Our target is LYR motif-containing protein 2 from Bdelloidea.

Target sequence: MNQLSLKHFIVRSQVVALYRDIMRTLLKIDDQDYRKEMREWARTEFNRCRKLTDLGEIRTQVALGRRHLNELKLTMQMAS

Starting nanobody, numbered sequentially rather than by an antibody scheme: EVQLVESGGGLVQAGGSLRLSCVASGIDVGLAMMAWYRQPPGNERDWVATILYESTRYADSVKGRFTVSRDNAKNTLYLQMNSLEPEDTATYYCWDRARKIWGQGTLVTVSS

Folding the sequences together gives this model.
Amino acid sequence: MNQLSLKHFIVRSQVVALYRDIMRTLLKIDDQDYRKEMREWARTEFNRCRKLTDLGEIRTQVALGRRHLNELKLTMQMAS
Amino acid sequence: EVQLVESGGGLVQAGGSLRLSCVASGIDVGLAMMAWYRQPPGNERDWVATILYESTRYADSVKGRFTVSRDNAKNTLYLQMNSLEPEDTATYYCWDRARKIWGQGTLVTVSS
């Protein structure tokens, strides 16, 4: 495994971890239809990210997704 | 309370462009699943576009002509409509998916 392959593996592992965190957070949505739609959108975004090959682009998407997840968690805390 | 207020509708010639705005209060539009719908005269509301974070989806009838976007600093959702056709004539509504709240609508009339 060359160095680029190792870096891609590490960053892709971060994508998987983010996706799991997002899906766990979305399970807390009370409205069943809305929860289903949000999870479908998250799955679509995860699959798109897995097909990305540029390391910088993947890292950017992970950072953005982490920010959005944190903001979603805060919004859900305030609503409940 | 949550409120959505659409504006920017009007009369435009076929081939023209309009940008609709939906100003939100009581929610953060950047964190919400927001959509545009339209109701042609005498018909039911049809889905136009949905935005969630950086991801967008469009009805086939508007793909390539319409673009949904938002400005989080102004808490505003936009619908840029290009290459308008008479079939685009409708009252356009913004929609907060999670709260099932509609705006009042803004009328777009496209003349041939």
């Amino acid at each position: 495994m060359n160095q680029l392959s190792l870096k891609h593996f590490i960053v892709r592992s971060q994508v998987v971890a983010l996706y799991r965190d997002i899906m766990r957070t979305l399970l807390k949505i009370d409205d069943q239809d809305y929860r289903k739609e949000m999870r479908e959108w998250a799955r679509t975004e995860f699959n798109r990210c897995r097909k990305l090959t540029d390391l910088g682009e993947i890292r950017t998407q992970v950072a953005l997704g982490r920010r959005h997840l944190n903001e979603l968690k805060l919004t859900m805390q305030m609503a409940s | 309370e949550v409120q959505l207020v659409e504006s920017g509708g009007g009369l435009v010639q076929a081939g023209g462009s309009l940008r609709l705005s939906c100003v939100a209060s009581g929610i953060d539009v950047g964190l919400a699943m927001m959509a545009w719908y339209r109701q042609p005269p005498g018909n039911e509301r049809d889905w136009v576009a949905t935005i969630l974070y950086e991801s967008t989806r469009y009805a086939d009838s508007v793909k390539g002509r319409f673009t949904v976007s938002r400005d989080n600093a102004k808490n505003t959702l936009y619908l840029q409509m290009n290459s308008l056709e008479p079939e685009d004539t409708a009252t356009y509504y913004c929609w907060d998916r999670a709260r099932k709240i509609w705006g009042q609508g803004t009328l777009v009339t496209v003349s041939s």

Every structure here is computed, and every effect on binding is a prediction from the modelled interface, not a measurement.

Under T56->M, the interface is predicted to become neither stronger nor weaker. The binder's T56, in CDR2, only grazes the target's W41, and the longer methionine does no more. Extra hydrophobic surface presumably earns little with so little to rest against. We keep the starting design.

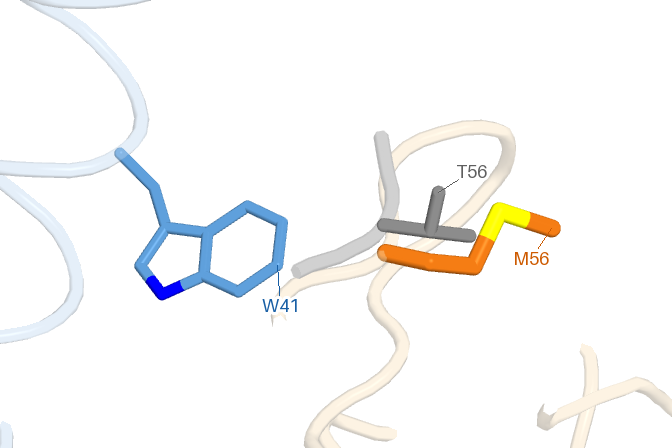
T56->M beside the target's W41, with the old side chain gray, the new one orange and target residues blue. The close-ups each come from a single predicted structure, whose polar contacts are dashed; the text follows the consensus of the predictions, so the two can differ.

Carrying R97->N, the nanobody is probably a weaker binder than the starting design. In CDR3, R97 lies against the target's Y34 and forms a salt bridge with its E37. The mutant cannot be placed confidently, so we have no new contacts to inspect, but a short, neutral asparagine offers neither that reach nor that charge. R97 stays.

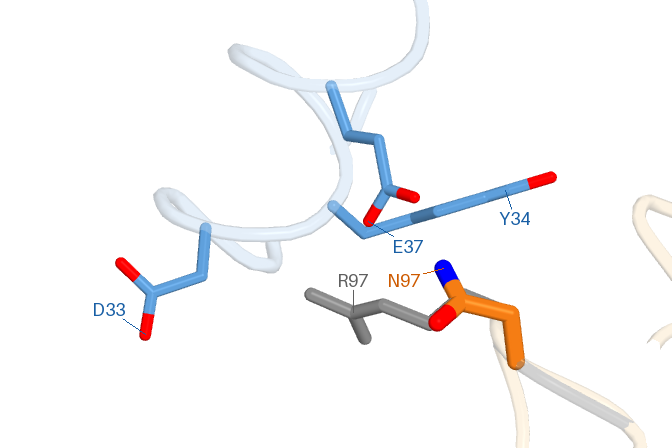
R97->N, laid onto the earlier design's pose, near the target's D33, Y34 and E37.

For M33->S/Y53->F, the computed outcome is negative for binding. The binder's M33, in CDR1, nestles among the target's Y34, E37, M38 and W41, while its Y53, in CDR2, rests on the target's H68. The mutant has no reliable pose. Giving up methionine's broad packing looks costly, but this pair alone cannot tell us which mutation is responsible. We take neither.

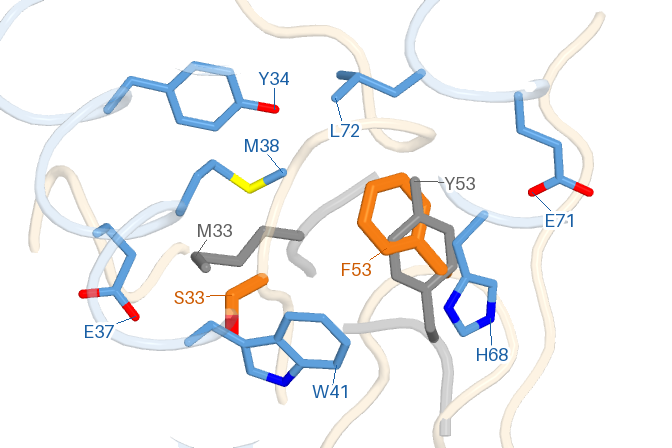
M33->S/Y53->F with the target's Y34, E37, M38, W41, H68, E71 and L72.

Let's talk about A98->D. It isn't expected to change binding much. In CDR3, aspartate keeps alanine's contact with the target's Y34 and adds a hydrogen bond to it. Elsewhere, the binder picks up contacts with the target's L64, R67 and H68, but loosens its hold on Y34 and M38. The gains and losses may cancel, and we keep alanine.

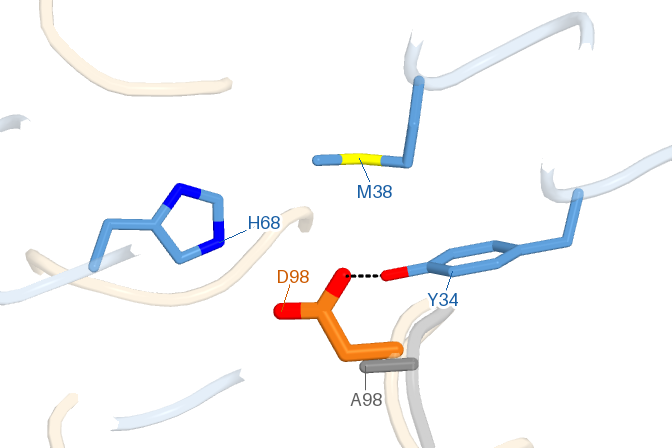
A98->D, with the old binder laid onto the new pose, near the target's Y34, M38 and H68.

Introduced into this binder, S55->A is predicted to be a neutral change. This CDR2 serine touches the target's W41 and E45, hydrogen-bonding to the glutamate. Alanine retains only W41. The bond apparently adds little, perhaps because water can satisfy both partners about as well. Serine stays.

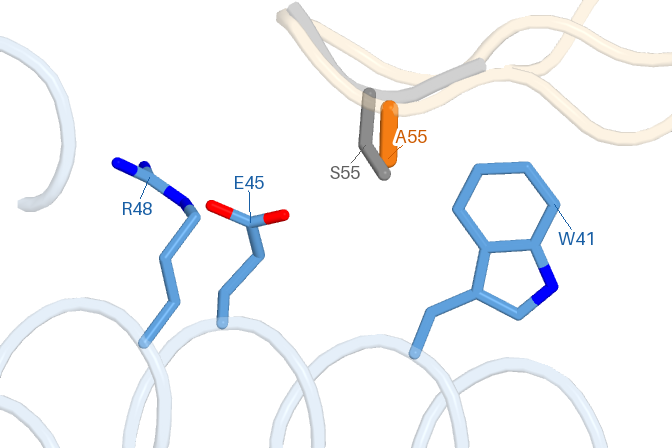
S55->A with the target's W41, E45 and R48.

When you put L52->I into the binder, predicted affinity holds. Leucine, in CDR2, reaches the target's M38 and W41, whereas isoleucine, branched nearer the backbone, meets only W41. The binder's M33, T50 and S55 slip off that tryptophan as its Y53 moves on. The patch seems to tolerate some rearrangement, but we have no reason to adopt it.

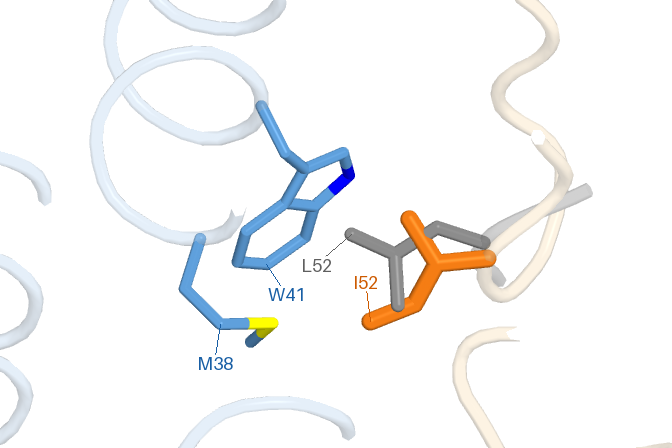
L52->I with the target's M38 and W41.

Under A32->L, the modelled interface becomes stronger. This CDR1 alanine has no consistent contact with the target, but leucine extends to the target's L72 and T75. Nearby, the binder's D28 meets the target's M78 and its V29 meets L74 and T75, although its L31 leaves E71. The likely benefit is burying nonpolar helix surface that alanine is too short to cover. This becomes the best design so far.

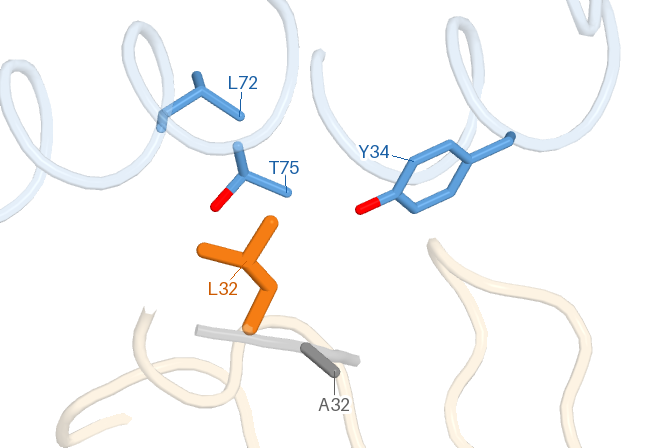
A32->L with the target's Y34, L72 and T75.

Carrying Y53->F/T56->I, the nanobody is probably a stronger binder than the best design so far. In this background, the binder's Y53 rests on the target's H68 and hydrogen-bonds to its backbone. Phenylalanine gives up that bond but lies against both H68 and E71. Isoleucine at 56, like threonine, just brushes the target's W41. Meanwhile, the binder's V29 loses the target's L74, and its R97 loses a salt bridge to D31.

The ring's new packing is a plausible explanation, though the mutations arrive together. Seeing F53 in a successful pair also points suspicion at M33->S for the earlier setback. We carry both new mutations forward.

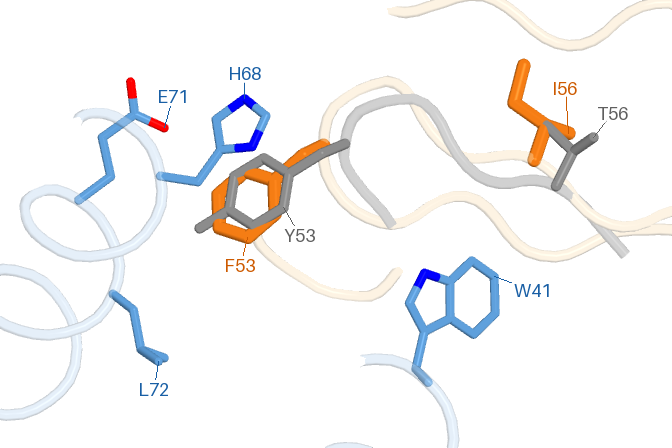
Y53->F/T56->I with the target's W41, H68, E71 and L72.

For D28->N, the computed outcome is positive for binding. In the current design, this CDR1 aspartate has no lasting contact, while asparagine settles against the target's M78. The binder's L32 regains the target's L72, and its V29 lets go of T75 and M78. A neutral amide may sit more comfortably than a charge beside methionine's nonpolar side chain. N28 joins the best design so far.

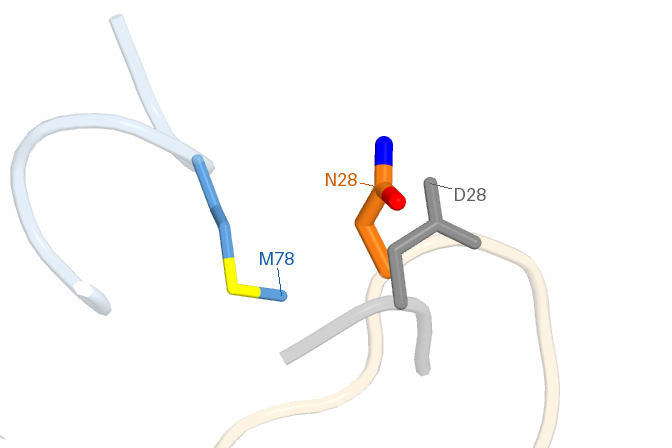
D28->N beside the target's M78.

Now consider G30->R, which is expected to leave binding about the same. This CDR1 glycine skims the target's T75 and M78. Arginine lies along L74, T75 and M78, but the binder's L32 loses the target's L72. We may simply be trading one patch of packing for another, with no salt bridge for the new charge. We keep glycine.

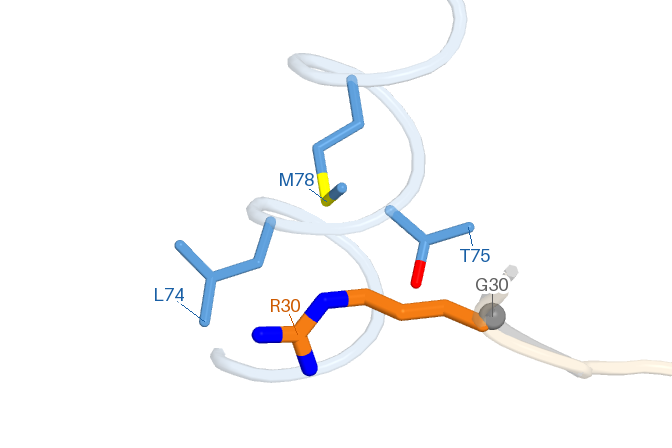
G30->R with the target's L74, T75 and M78.

Introduced into the updated binder, S55->A is again neutral for predicted binding. Alanine still touches the target's W41 and still forfeits the hydrogen bond to E45. The same answer in a different background strengthens the case that this bond is dispensable. We leave serine in place.

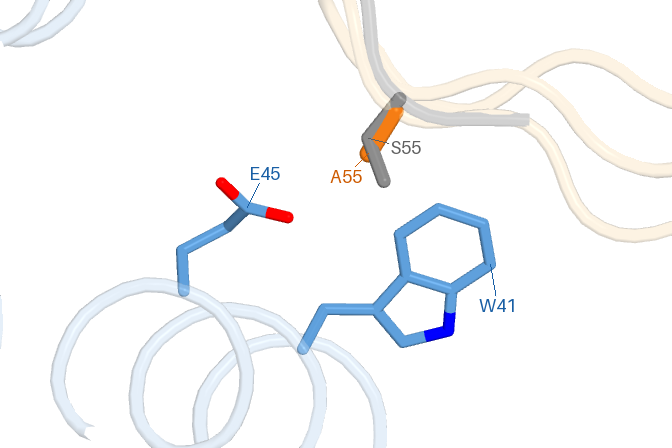
S55->A with the target's W41 and E45.

When you put T50->W/K100->S into the binder, predicted affinity falls sharply. The binder's T50, in CDR2, sits against the target's W41, and its K100, in CDR3, pairs with the target's D31. No dependable pose emerges for the mutant. Tryptophan could crowd a spot that suits threonine, and serine cannot make lysine's salt bridge. Either or both could be responsible, and we discard the pair.

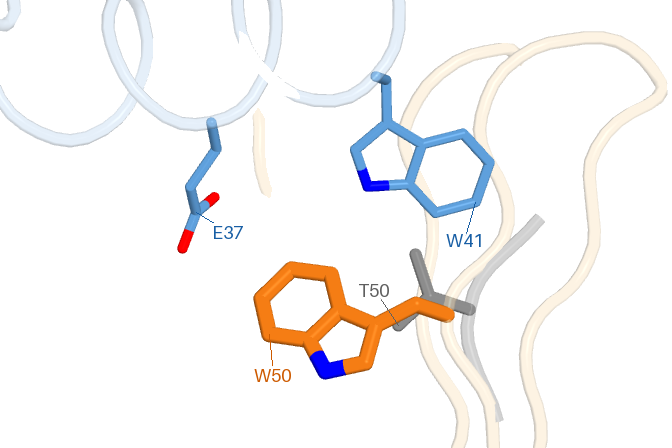
T50->W, laid onto the earlier design's pose, near the target's E37 and W41.

Under A98->L/K100->Y, the interface is predicted to become much weaker. The binder's A98 lies against the target's Y34, and the K100 salt bridge to the target's D31 is again at stake. The mutant's placement is too uncertain to read. Leucine may be too bulky, and tyrosine lacks the positive charge. Losing K100 is common to this mutant and the previous one, which is suggestive but doesn't isolate it. Neither mutation is kept.

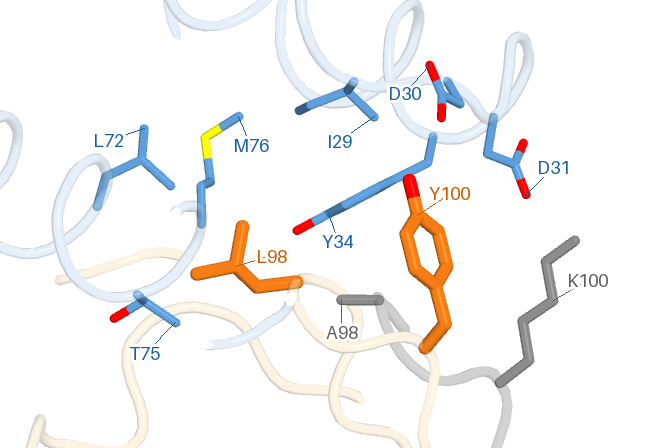
A98->L/K100->Y with the target's I29, D30, D31, Y34, L72, T75 and M76.

Carrying I56->T, the nanobody is probably no different a binder from the best design so far. Both side chains make only glancing contact with the target's W41. This reversal is informative: if threonine serves as well as isoleucine, the earlier gain from Y53->F/T56->I most likely belongs to phenylalanine. With nothing gained by going back, I56 remains.

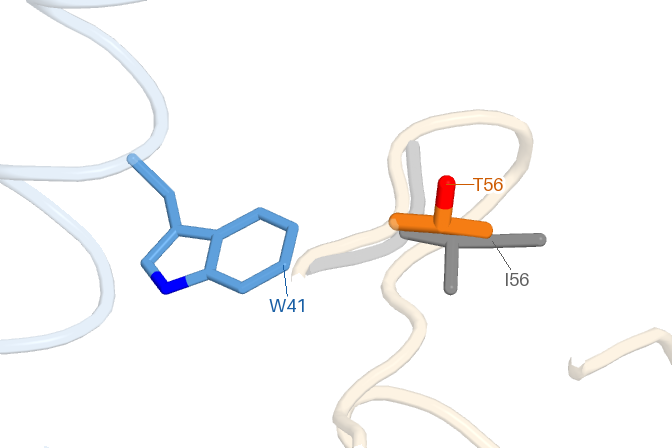
I56->T beside the target's W41.

For N28->T/T50->I, the computed outcome is strongly negative for binding. Beforehand, the binder's N28 touches the target's M78 and its T50 touches W41. Afterwards, there is no trustworthy pose. Both mutants that replace T50 with something larger and less polar fare badly, so that position may need its small size or its hydroxyl. Each carries another mutation, however, and here losing N28 could matter too. We reject the pair.

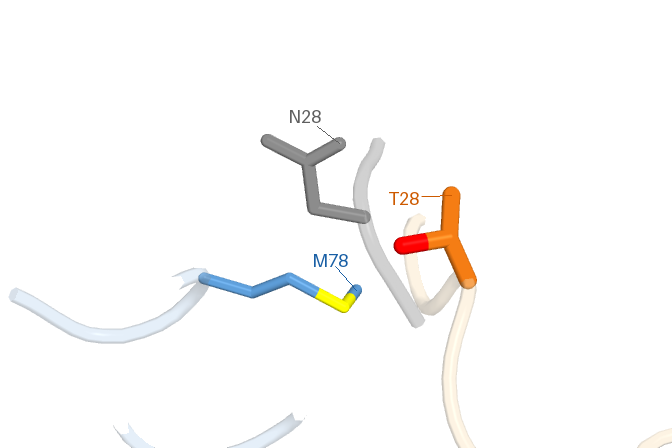
N28->T, laid onto the earlier design's pose, beside the target's M78.

Let's turn to L52->A. It leaves predicted binding essentially unchanged. Alanine keeps contact with the target's W41 and loses M38, just as isoleucine does. Around it, the binder's F53 exchanges the target's E71 for I22, its L32 picks up E71, its V29 gains L74, and its N28 leaves M78. Leucine's reach to M38 seems optional, perhaps because the loops can resettle. We retain leucine.

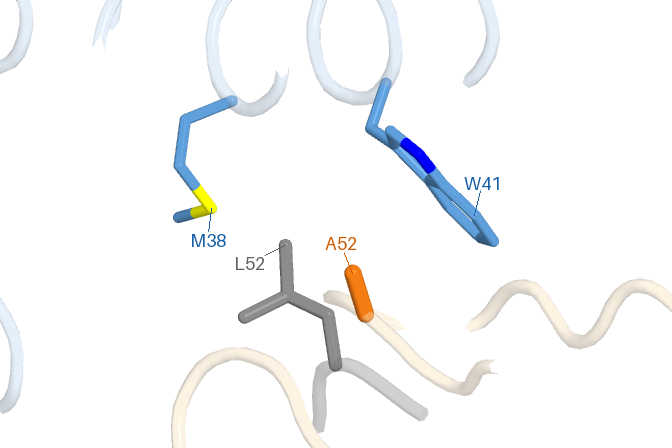
L52->A with the target's M38 and W41.

Introduced into this binder, I51->W is a major setback for predicted binding. This CDR2 isoleucine hardly meets the target's W41, and the mutant yields no convincing pose, so the contacts don't explain the result. This position usually points into a nanobody's own core, where tryptophan might distort the loop's support. Isoleucine stays.

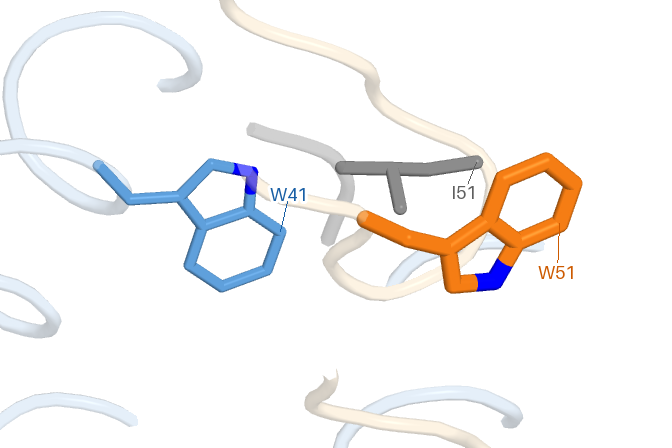
I51->W near the target's W41.

Our best design overall therefore carries D28->N/A32->L/Y53->F/T56->I. It is predicted to bind far better than the starting nanobody, with moderate confidence in the modelled interface.

Final sequence: EVQLVESGGGLVQAGGSLRLSCVASGINVGLLMMAWYRQPPGNERDWVATILFESIRYADSVKGRFTVSRDNAKNTLYLQMNSLEPEDTATYYCWDRARKIWGQGTLVTVSS

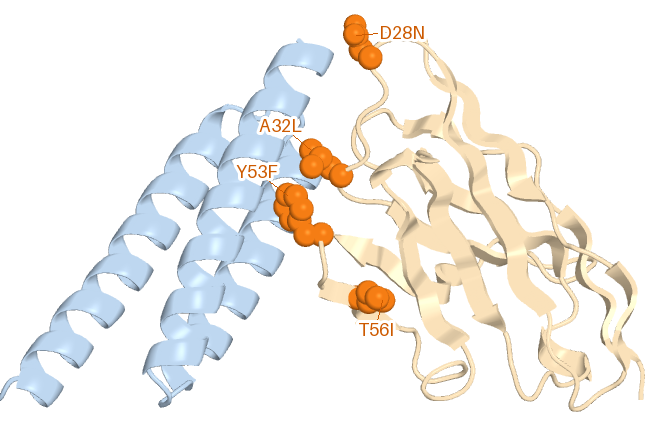
The final complex, with the target pale blue, the binder pale orange and side chains that differ from the start shown as orange spheres.

So what does this target want? The predictions favor a binder that covers the helical face around the target's Y34, M38 and W41. The binder's flexible, nonpolar M33 spans that face, flanked by small residues, T50 against W41 and A98 against Y34. They also favor positive charge opposite the target's acidic residues. The binder's R97 pairs with the target's D31 and E37, its K100 with D31, and its R57 with E40, while also touching W41 and hydrogen-bonding to T44. Of these, only R97 is tested alone.

The predicted gains come along the target's H68 to M78 stretch. There the binder does best with leucine at 32 against L72 and T75, phenylalanine at 53 against H68 and E71, and neutral asparagine at 28 beside M78. Binder positions 30, 52, 55 and 56 tolerate the substitutions tried, and an added or lost hydrogen bond is by itself a poor guide.

The predictions argue against replacing the binder's R97 with a short neutral residue or putting tryptophan at 51. More tentatively, since the evidence comes from paired mutations, they argue against shrinking M33, enlarging T50, putting leucine at 98 or removing the charge at K100.